# Designing a minibinder against a SirB1 N-terminal domain protein

The target is the SirB1 N-terminal domain-containing protein from Solirubrobacter.

Target sequence: MSGCPAHAELALSVAYDLGCALDGTDAALAALAAELAPGDPFDELEAVRALCGTFGRGPALLLPDVLRSRAGDPAGVALAVAAAARRAGLGIDVVGHDDTLLLAHPDTPLVVEAGGRILDGRTLGVDLEWRCAHETAATILDRISGRAERTGDLALATAARALTLTLPLEDDSRDYRVREHARLLSRLN

Starting binder: DEERESSFKEAAEIISELDKKDDLSEEERRALSTLKSAYELAKRSPSPYVIEYFRRALNKIKKPLKK

Here is the predicted structure of the unmutated complex.
């Protein structure tokens, strides 16, 4: 996987394109990163687990909203903490399955859930894959689109889906998203 | 074997003792929460990585924490 931007960079671009104010986001991210320090894999996992545990539950998915409220959807919290970890120089990055995002270190099979729980990734019964910034953004956008559609905000649902089409995703994944975007457009008309 | 069982006993005793207190610092509460989570995971899935994570959590709570 080449040419992938940093998680925070792409997440902020997505938020901006969806109309989210970005004021204060860099400072908030820096404050989160200041709570973390590089170490061995176990210390880094525990640090991100603890940081995840300080976030509340909520619907926020866009990085500025998650940081501003210190709360959000599990996927949004995972993204925010991964961005902070990257800024702080940790080896922590995003793994996932389906629409679930978790935090992991490459030197151990342990993973962190956004609620602040550590799990043994080998016992989850699903295959976990590393998610680059583009794949993570796609997951966030899919969740935004789905939630917006369920609540009747078809404009937001369509806009979020349209943004996924700008991402360099695999052909099968892209075809699905093209069909979903077309479906949403037909509902708007 | 005996070392692991001894560590589990010690963890259970520490958790029981600290759960009774209502004057724990933020750092102490965090360490207790970590130990509880690690203890339950280690009992369910005692892989080498999980046991190491558990031992680290136990060691941190056994050492005095300064404010």
């Amino acid at each position: 996987m080449s040419g992938c931007p940093a998680h925070a960079e792409l997440a902020l671009s997505v938020a901006y394109d969806l109309g989210c104010a970005l004021d204060g986001t860099d400072a908030a991210l820096a404050a989160l990163a200041a709570e973390l320090a590089p170490g061995d894999p176990f210390d880094e996992l525990e640090a991100v687990r603890a940081l995840c545990g300080t976030f509340g539950r909520g619907p926020a998915l866009l990085l500025p909203d998650v940081l501003r409220s210190r709360a959000g959807d599990p996927a949004g919290v995972a993204l925010a903490v991964a961005a902070a970890a990257r800024r702080a120089g940790l080896g922590i990055d995003v793994v996932g399955h389906d629409d679930t995002l978790l935090l992991a270190h490459p030197d151990t099979p342990l993973v962190v859930e956004a609620g602040g729980r550590i799990l043994d990734g080998r016992t989850l019964g699903v295959d976990l894959e590393w998610r680059c910034a583009h794949e993570t953004a796609a997951t966030i956008l899919d969740r935004i689109s789905g939630r917006a559609e369920r609540t009747g905000d078809l404009a937001l649902a369509t806009a979020a889906r349209a943004l996924t089409l700008t991402l360099p995703l695999e052909d099968d994944s892209r075809d699905y998203r093209v069909r979903e975007h077309a479906r949403l457009l037909s509902r708007l008309n | 074997d005996e070392e692991r069982e001894s560590s589990f006993k010690e963890a259970a005793e520490i958790i029981s003792e600290l759960d009774k207190k209502d004057d724990l610092s933020e750092e102490e509460r965090r360490a207790l929460s970590t130990l509880k989570s690690a203890y339950e995971l280690a009992k369910r899935s005692p892989s080498p990585y999980v046991i190491e994570y558990f031992r680290r959590a136990l060691n941190k709570i056994k050492k005095p924490l300064k404010k």

All structures and outcomes here are computed predictions of the binding interface, not measurements.

## Binder helices 2 and 3

The first design is S33D + Y49D, in binder helices 2 and 3 respectively. The starting binder cannot be placed reliably on the target, so neither old residue has known contacts. The verdict: predicted to stabilize binding. Binder D49 lies against target F42, P109 and L110 and hydrogen-bonds to T108, while D33 makes no lasting contact. That hydrogen bond may help seat helix 3, though neither mutation is tested alone. This design becomes the parent, the best so far, on which the next is built.

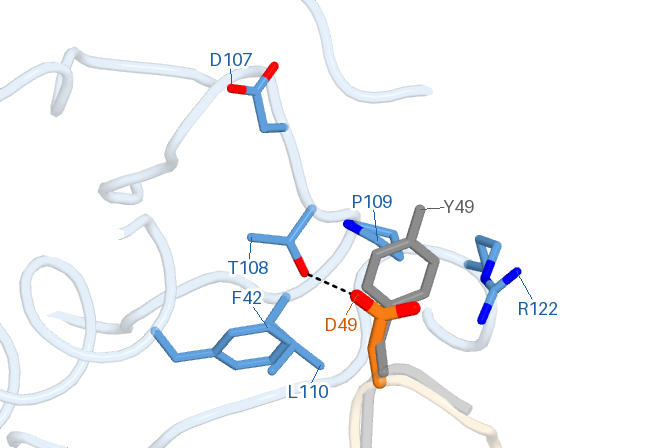
Binder Y49->D near target F42, T108, P109 and L110, with the old side chain gray, the new one orange and target residues blue. Each close-up shows one of several predicted models, with close polar atoms joined by dashes; the text goes by what most predictions agree on, which may be fewer bonds.

Next, V50A shortens a helix 3 residue that rests against target D120. The predicted effect, judged against the parent, is a large improvement. A50 only grazes target L110, but binder L41 now reaches L110 and binder Y53 gains a hydrogen bond to target R49. The smaller side chain probably lets its neighbors settle, despite a new like-charge approach between binder R44 and target R117. A50 is carried forward.

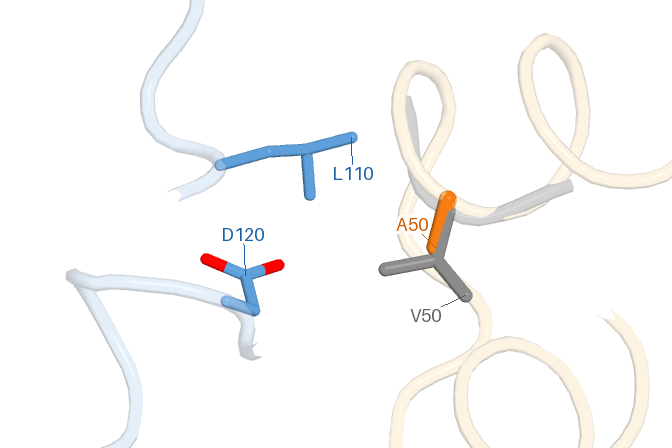
Binder V50->A beside target L110 and D120.

## Around target E46, I118 and D120

T34E + S47T changes two hydrogen-bonding residues: T34 in helix 2 bonds to and leans on target E46, and loop residue S47 bonds to target D120. Bearing both, the binder is predicted to bind about as strongly as before. T47 keeps its bond and adds packing against D120. E34 puts a negative charge beside E46, and binder Y53 loses its packing with E46 and its bond to target R49. Gains and losses may cancel, and the parent stays.

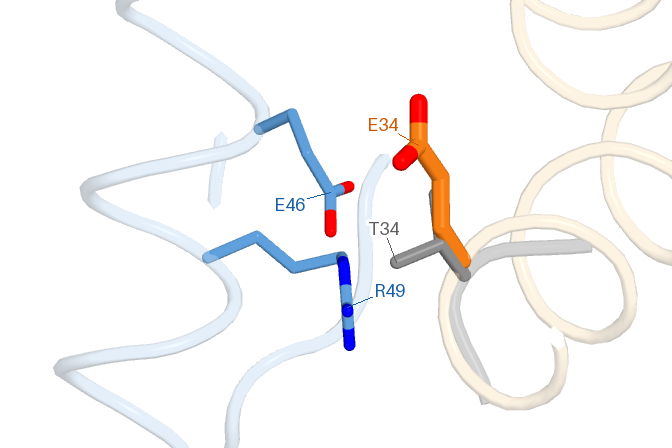
Binder T34->E beside target E46 and R49.

T34R + L41A pairs the E46 contact with a helix 2 leucine that nestles against target L110, I118, L119 and D120. This variant is predicted to be roughly neutral. A41 touches only I118, but R34 forms a salt bridge with E46. Binder R30 gains a contact with target A50, binder S37 bonds to the I118 backbone, and binder R44 leaves target R117. These changes may offset the lost hydrophobic surface. Neither mutation is kept.

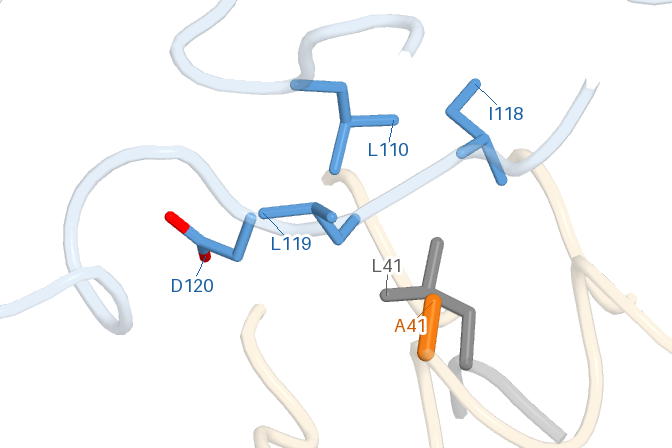
Binder L41->A facing target L110, I118, L119 and D120.

T34K + L41S replaces the same two residues, the threonine at target E46 and the leucine on the target's strands. The computed effect is a large reduction in binding, and the binder's position becomes uncertain. Polar serine probably suits the hydrophobic patch poorly, and lysine may not compensate as arginine seemed to.

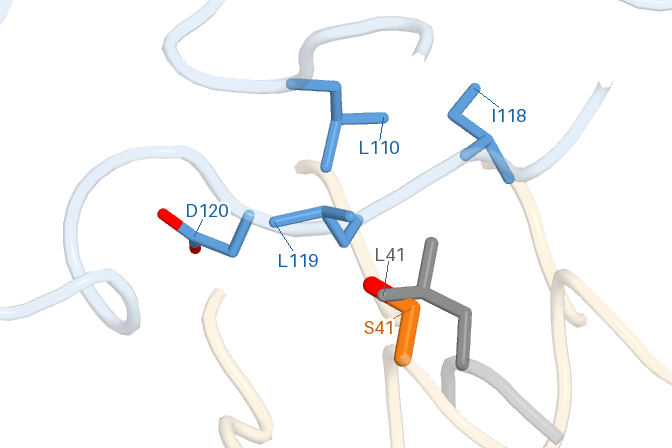
Binder L41->S with target L110, I118, L119 and D120.

S45D + Y53F + R56I spans the loop and helix 3. S45 brushes target D120 and T123. Y53 lies against target F42, E46, L110 and I118 and hydrogen-bonds to E46 and R49. R56 forms salt bridges with target D40 and D43 and rests on F42. With these mutations, the binder is expected to bind much less strongly, and no dependable complex emerges. Losing the tyrosine hydroxyl, losing the arginine's charge or placing an acid near D120 could each be responsible.

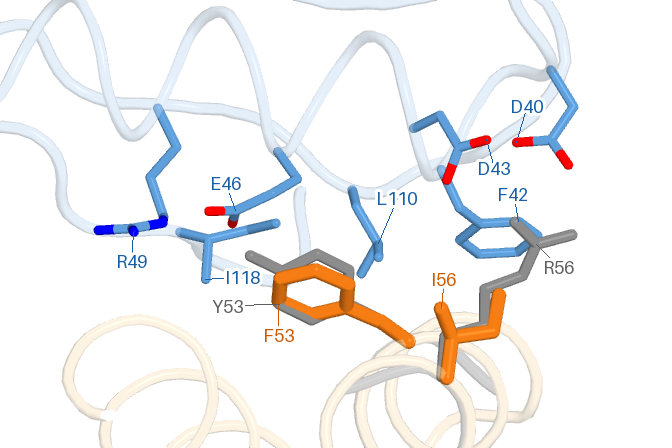
Binder Y53->F + R56->I, laid onto the parent's pose, near target D40, F42, D43, E46 and R49.

In R44N + S47T, helix 2 residue R44 starts close to the similarly charged target R117, and S47 bonds to target D120. The predicted verdict is stabilizing. N44 has no persistent contact, while T47 both bonds to D120 and sits against it. Relief of charge repulsion is a plausible reason, though the threonine may contribute. Both mutations enter the parent.

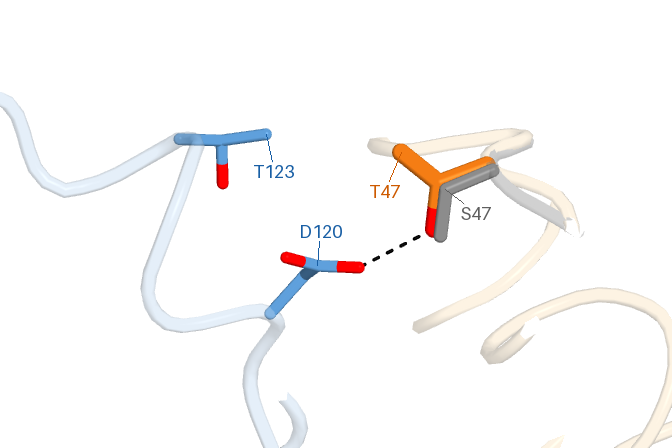
Binder S47->T beside target D120 and T123.

## The face around target F42 and E46

A50V + Y53W + K60N alters helix 3, where A50 skims target L110, Y53 spans F42, E46, L110 and I118, and K60 has no regular partner. Against the parent, the modelled effect is a large reduction. W53 keeps a bond to E46 and touches F42, R49 and I118, but loses L110 and the R49 hydrogen bond. V50 grazes L110 and D120, and N60 stays unengaged. Binder S37 loses target R49, and binder L41 loses L110. Added bulk probably disturbs the fit, consistent with the earlier preference for alanine at position 50.

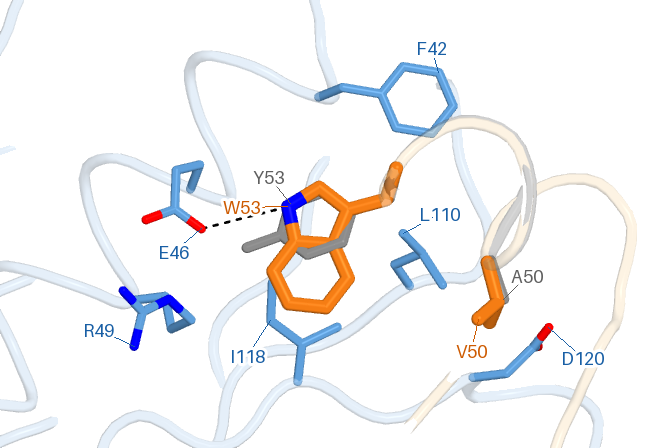
Binder Y53->W + A50->V among target F42, E46, R49, L110, I118 and D120.

S16E + T34E combines a helix 1 serine that has no stable target contact with the threonine bonded to target E46. So changed, the binder has about the same predicted strength. E16 also lacks contacts. E34 again meets a like charge, binder S37 and Y53 lose their bonds to target R49, and Y53 stops packing against E46. These contacts seem dispensable here. The parent remains.

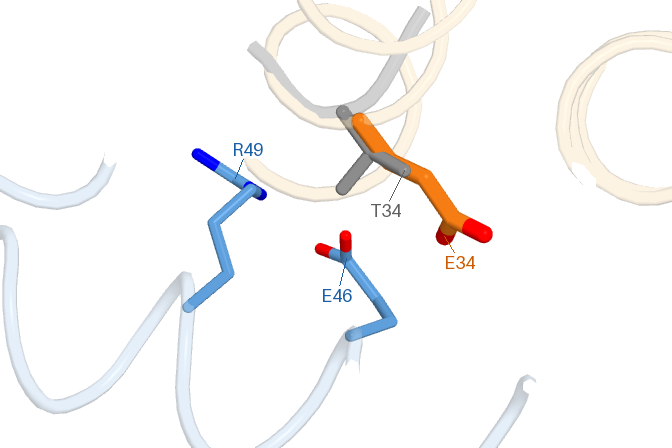
Binder T34->E near target E46 and R49.

L41A + R56G removes the leucine against target L110, I118 and L119 and the arginine bridging target D40 and D43. This variant is predicted to be strongly destabilizing, with no reliable placement. Because A41 was tolerated alongside R34, suspicion falls on G56, which erases the salt bridges and may loosen the helix. However, A41 now lacks R34's possible support.

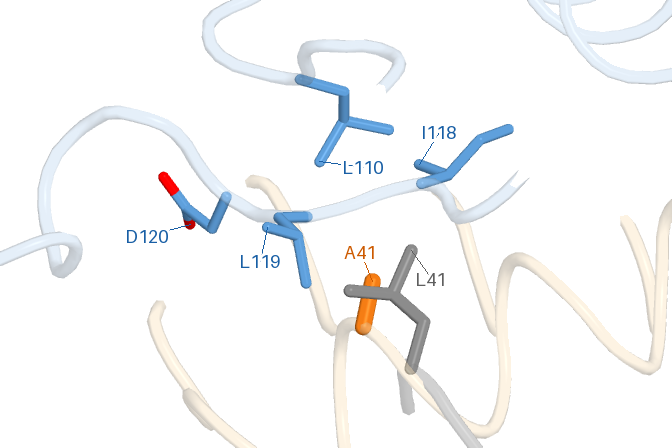
Binder L41->A opposite target L110, I118, L119 and D120.

Y53V + R56K changes two residues touching target F42, which also bond to E46 and R49, and to D40 and D43, respectively. The predicted effect is a large loss of binding, and the arrangement of the complex is unresolved. Valine lacks tyrosine's reach and hydroxyl. Lysine preserves the charge but may not bridge two acids as arginine does.

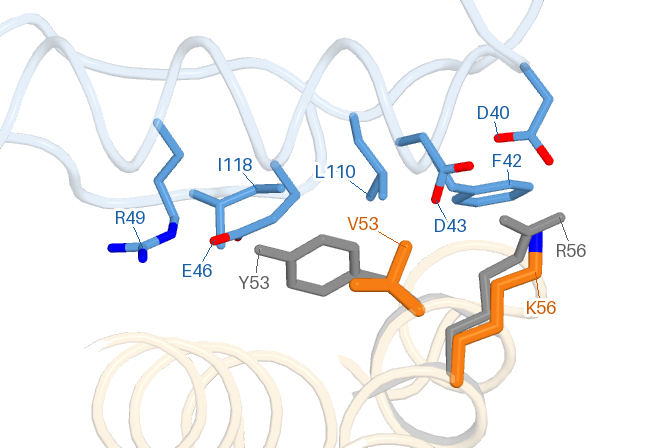
Binder Y53->V + R56->K, laid onto the parent's pose, with target D40, F42, D43, E46, L110 and I118.

T34Q alone replaces the threonine bonded to target E46. Bearing glutamine, the binder is predicted to bind with essentially unchanged strength. Q34 touches E46 without a hydrogen bond, and binder Y53 loses its packing there. The threonine's bond thus appears to matter little, and the parent is retained.

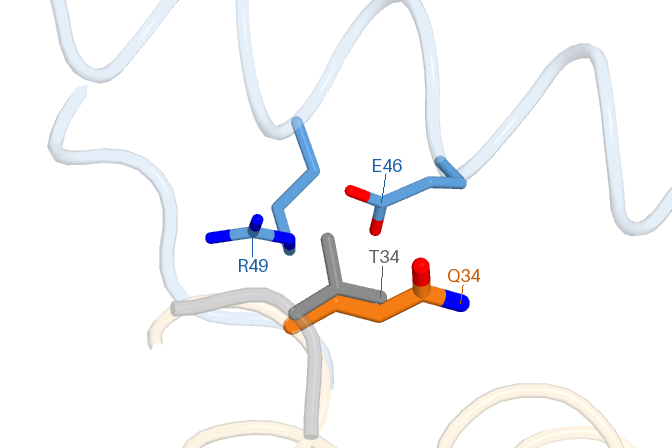
Binder T34->Q next to target E46 and R49.

## The target's T108 loop and the binder's periphery

D49R + R56K changes the aspartate that bonds to target T108 and lies against F42, P109 and L110, along with the arginine at target D40 and D43. The computed verdict is strongly destabilizing, and the binder finds no trustworthy position. Arginine may be too long for position 49 and cannot accept a hydrogen bond, but K56 is also a suspect.

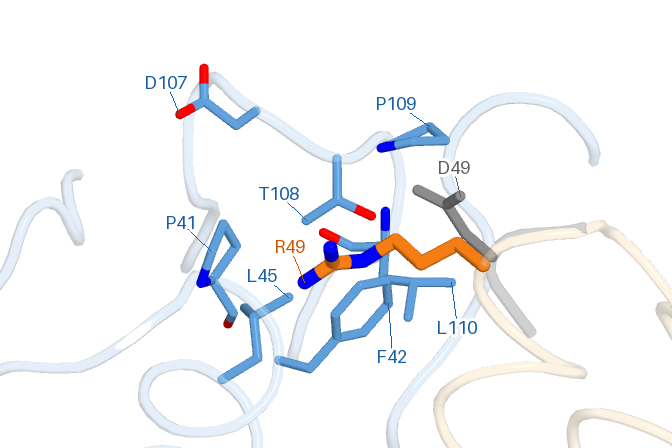
Binder D49->R, laid onto the parent's pose, near target F42, T108, P109 and L110.

In T47M + D49E + E52H, T47 starts bonded to target D120, D49 bonded to T108, and helix 3 residue E52 against F42. Relative to the parent, predicted binding falls sharply, leaving the docking uncertain. Methionine removes the hydroxyl at D120, glutamate may overshoot T108, and histidine changes the surface offered to F42. Their effects cannot be separated.

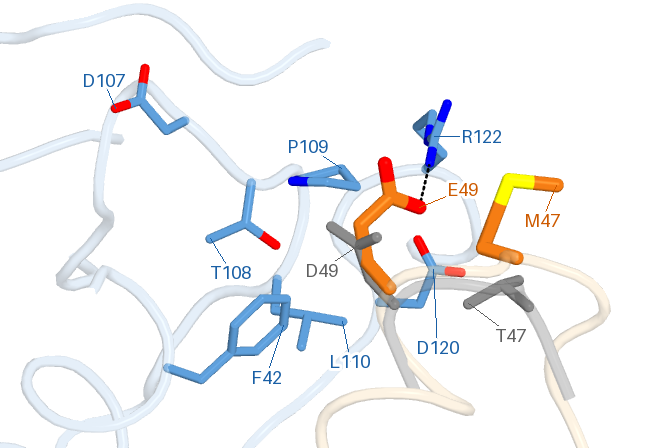
Binder D49->E + T47->M near target F42, T108, P109, L110 and D120.

K21R + T34E + P64A joins the threonine at target E46 with two residues lacking steady contacts, K21 in a loop and P64 in helix 3. With these mutations, the binder is predicted to bind more strongly. R21 and A64 make no lasting contacts, while E34 again brings like charges together, with the same losses at binder S37 and Y53 as before. These changes do not explain the gain. Replacing proline may steady helix 3, whose K60 forms a salt bridge with target D43 in this model. All three mutations are kept.

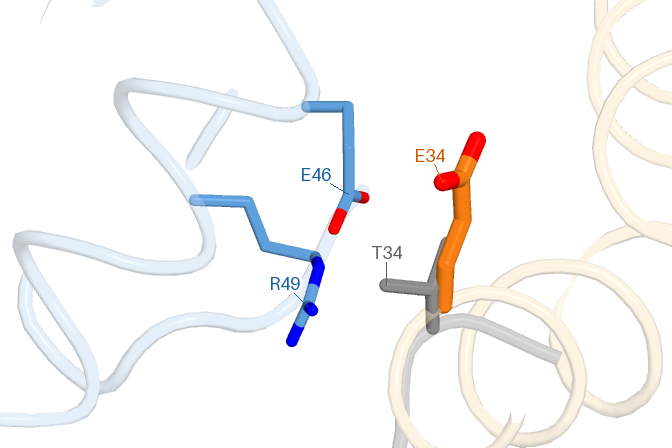
Binder T34->E with target E46 and R49.

## What the target wants

That last design is the best overall, with a confidently modelled interface and far better predicted binding than the start. It carries K21R + S33D + T34E + R44N + S47T + Y49D + V50A + P64A.

Final binder: DEERESSFKEAAEIISELDKRDDLSEEERRALDELKSAYELAKNSPTPDAIEYFRRALNKIKKALKK

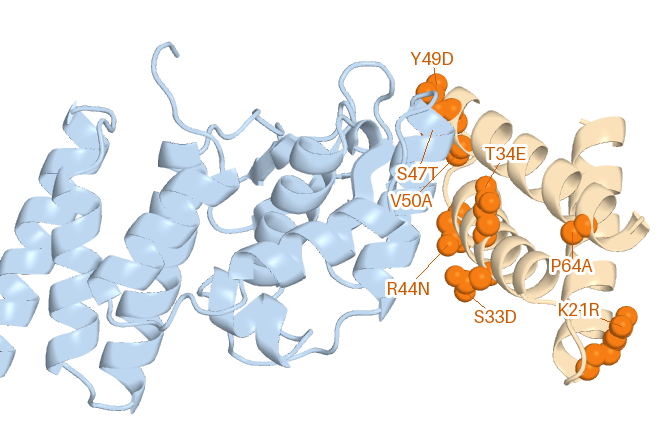
The final complex, with the target pale blue, the binder pale orange and side chains that differ from the start as orange spheres.

The predictions favor an interface carried by binder helix 3: aspartate at 49 for target T108, a small alanine at 50, tyrosine at 53 across F42, L110 and I118 with a bond to E46, and arginine at 56 for D40 and D43. Binder L41 supplies hydrophobic contact with target L110, I118 and L119, and a hydroxyl at 47 meets D120. In the final model, binder D33 also pairs with target R49, and binder E52 rests on F42. Position 34 tolerates several polar or charged side chains.

The predictions discourage extra bulk at binder positions 50 and 53, serine at 41, a positive charge near target R117, and replacing binder D49, Y53 or R56. These cautions rest mostly on combined mutations, so the clearest single lesson is to keep position 50 small.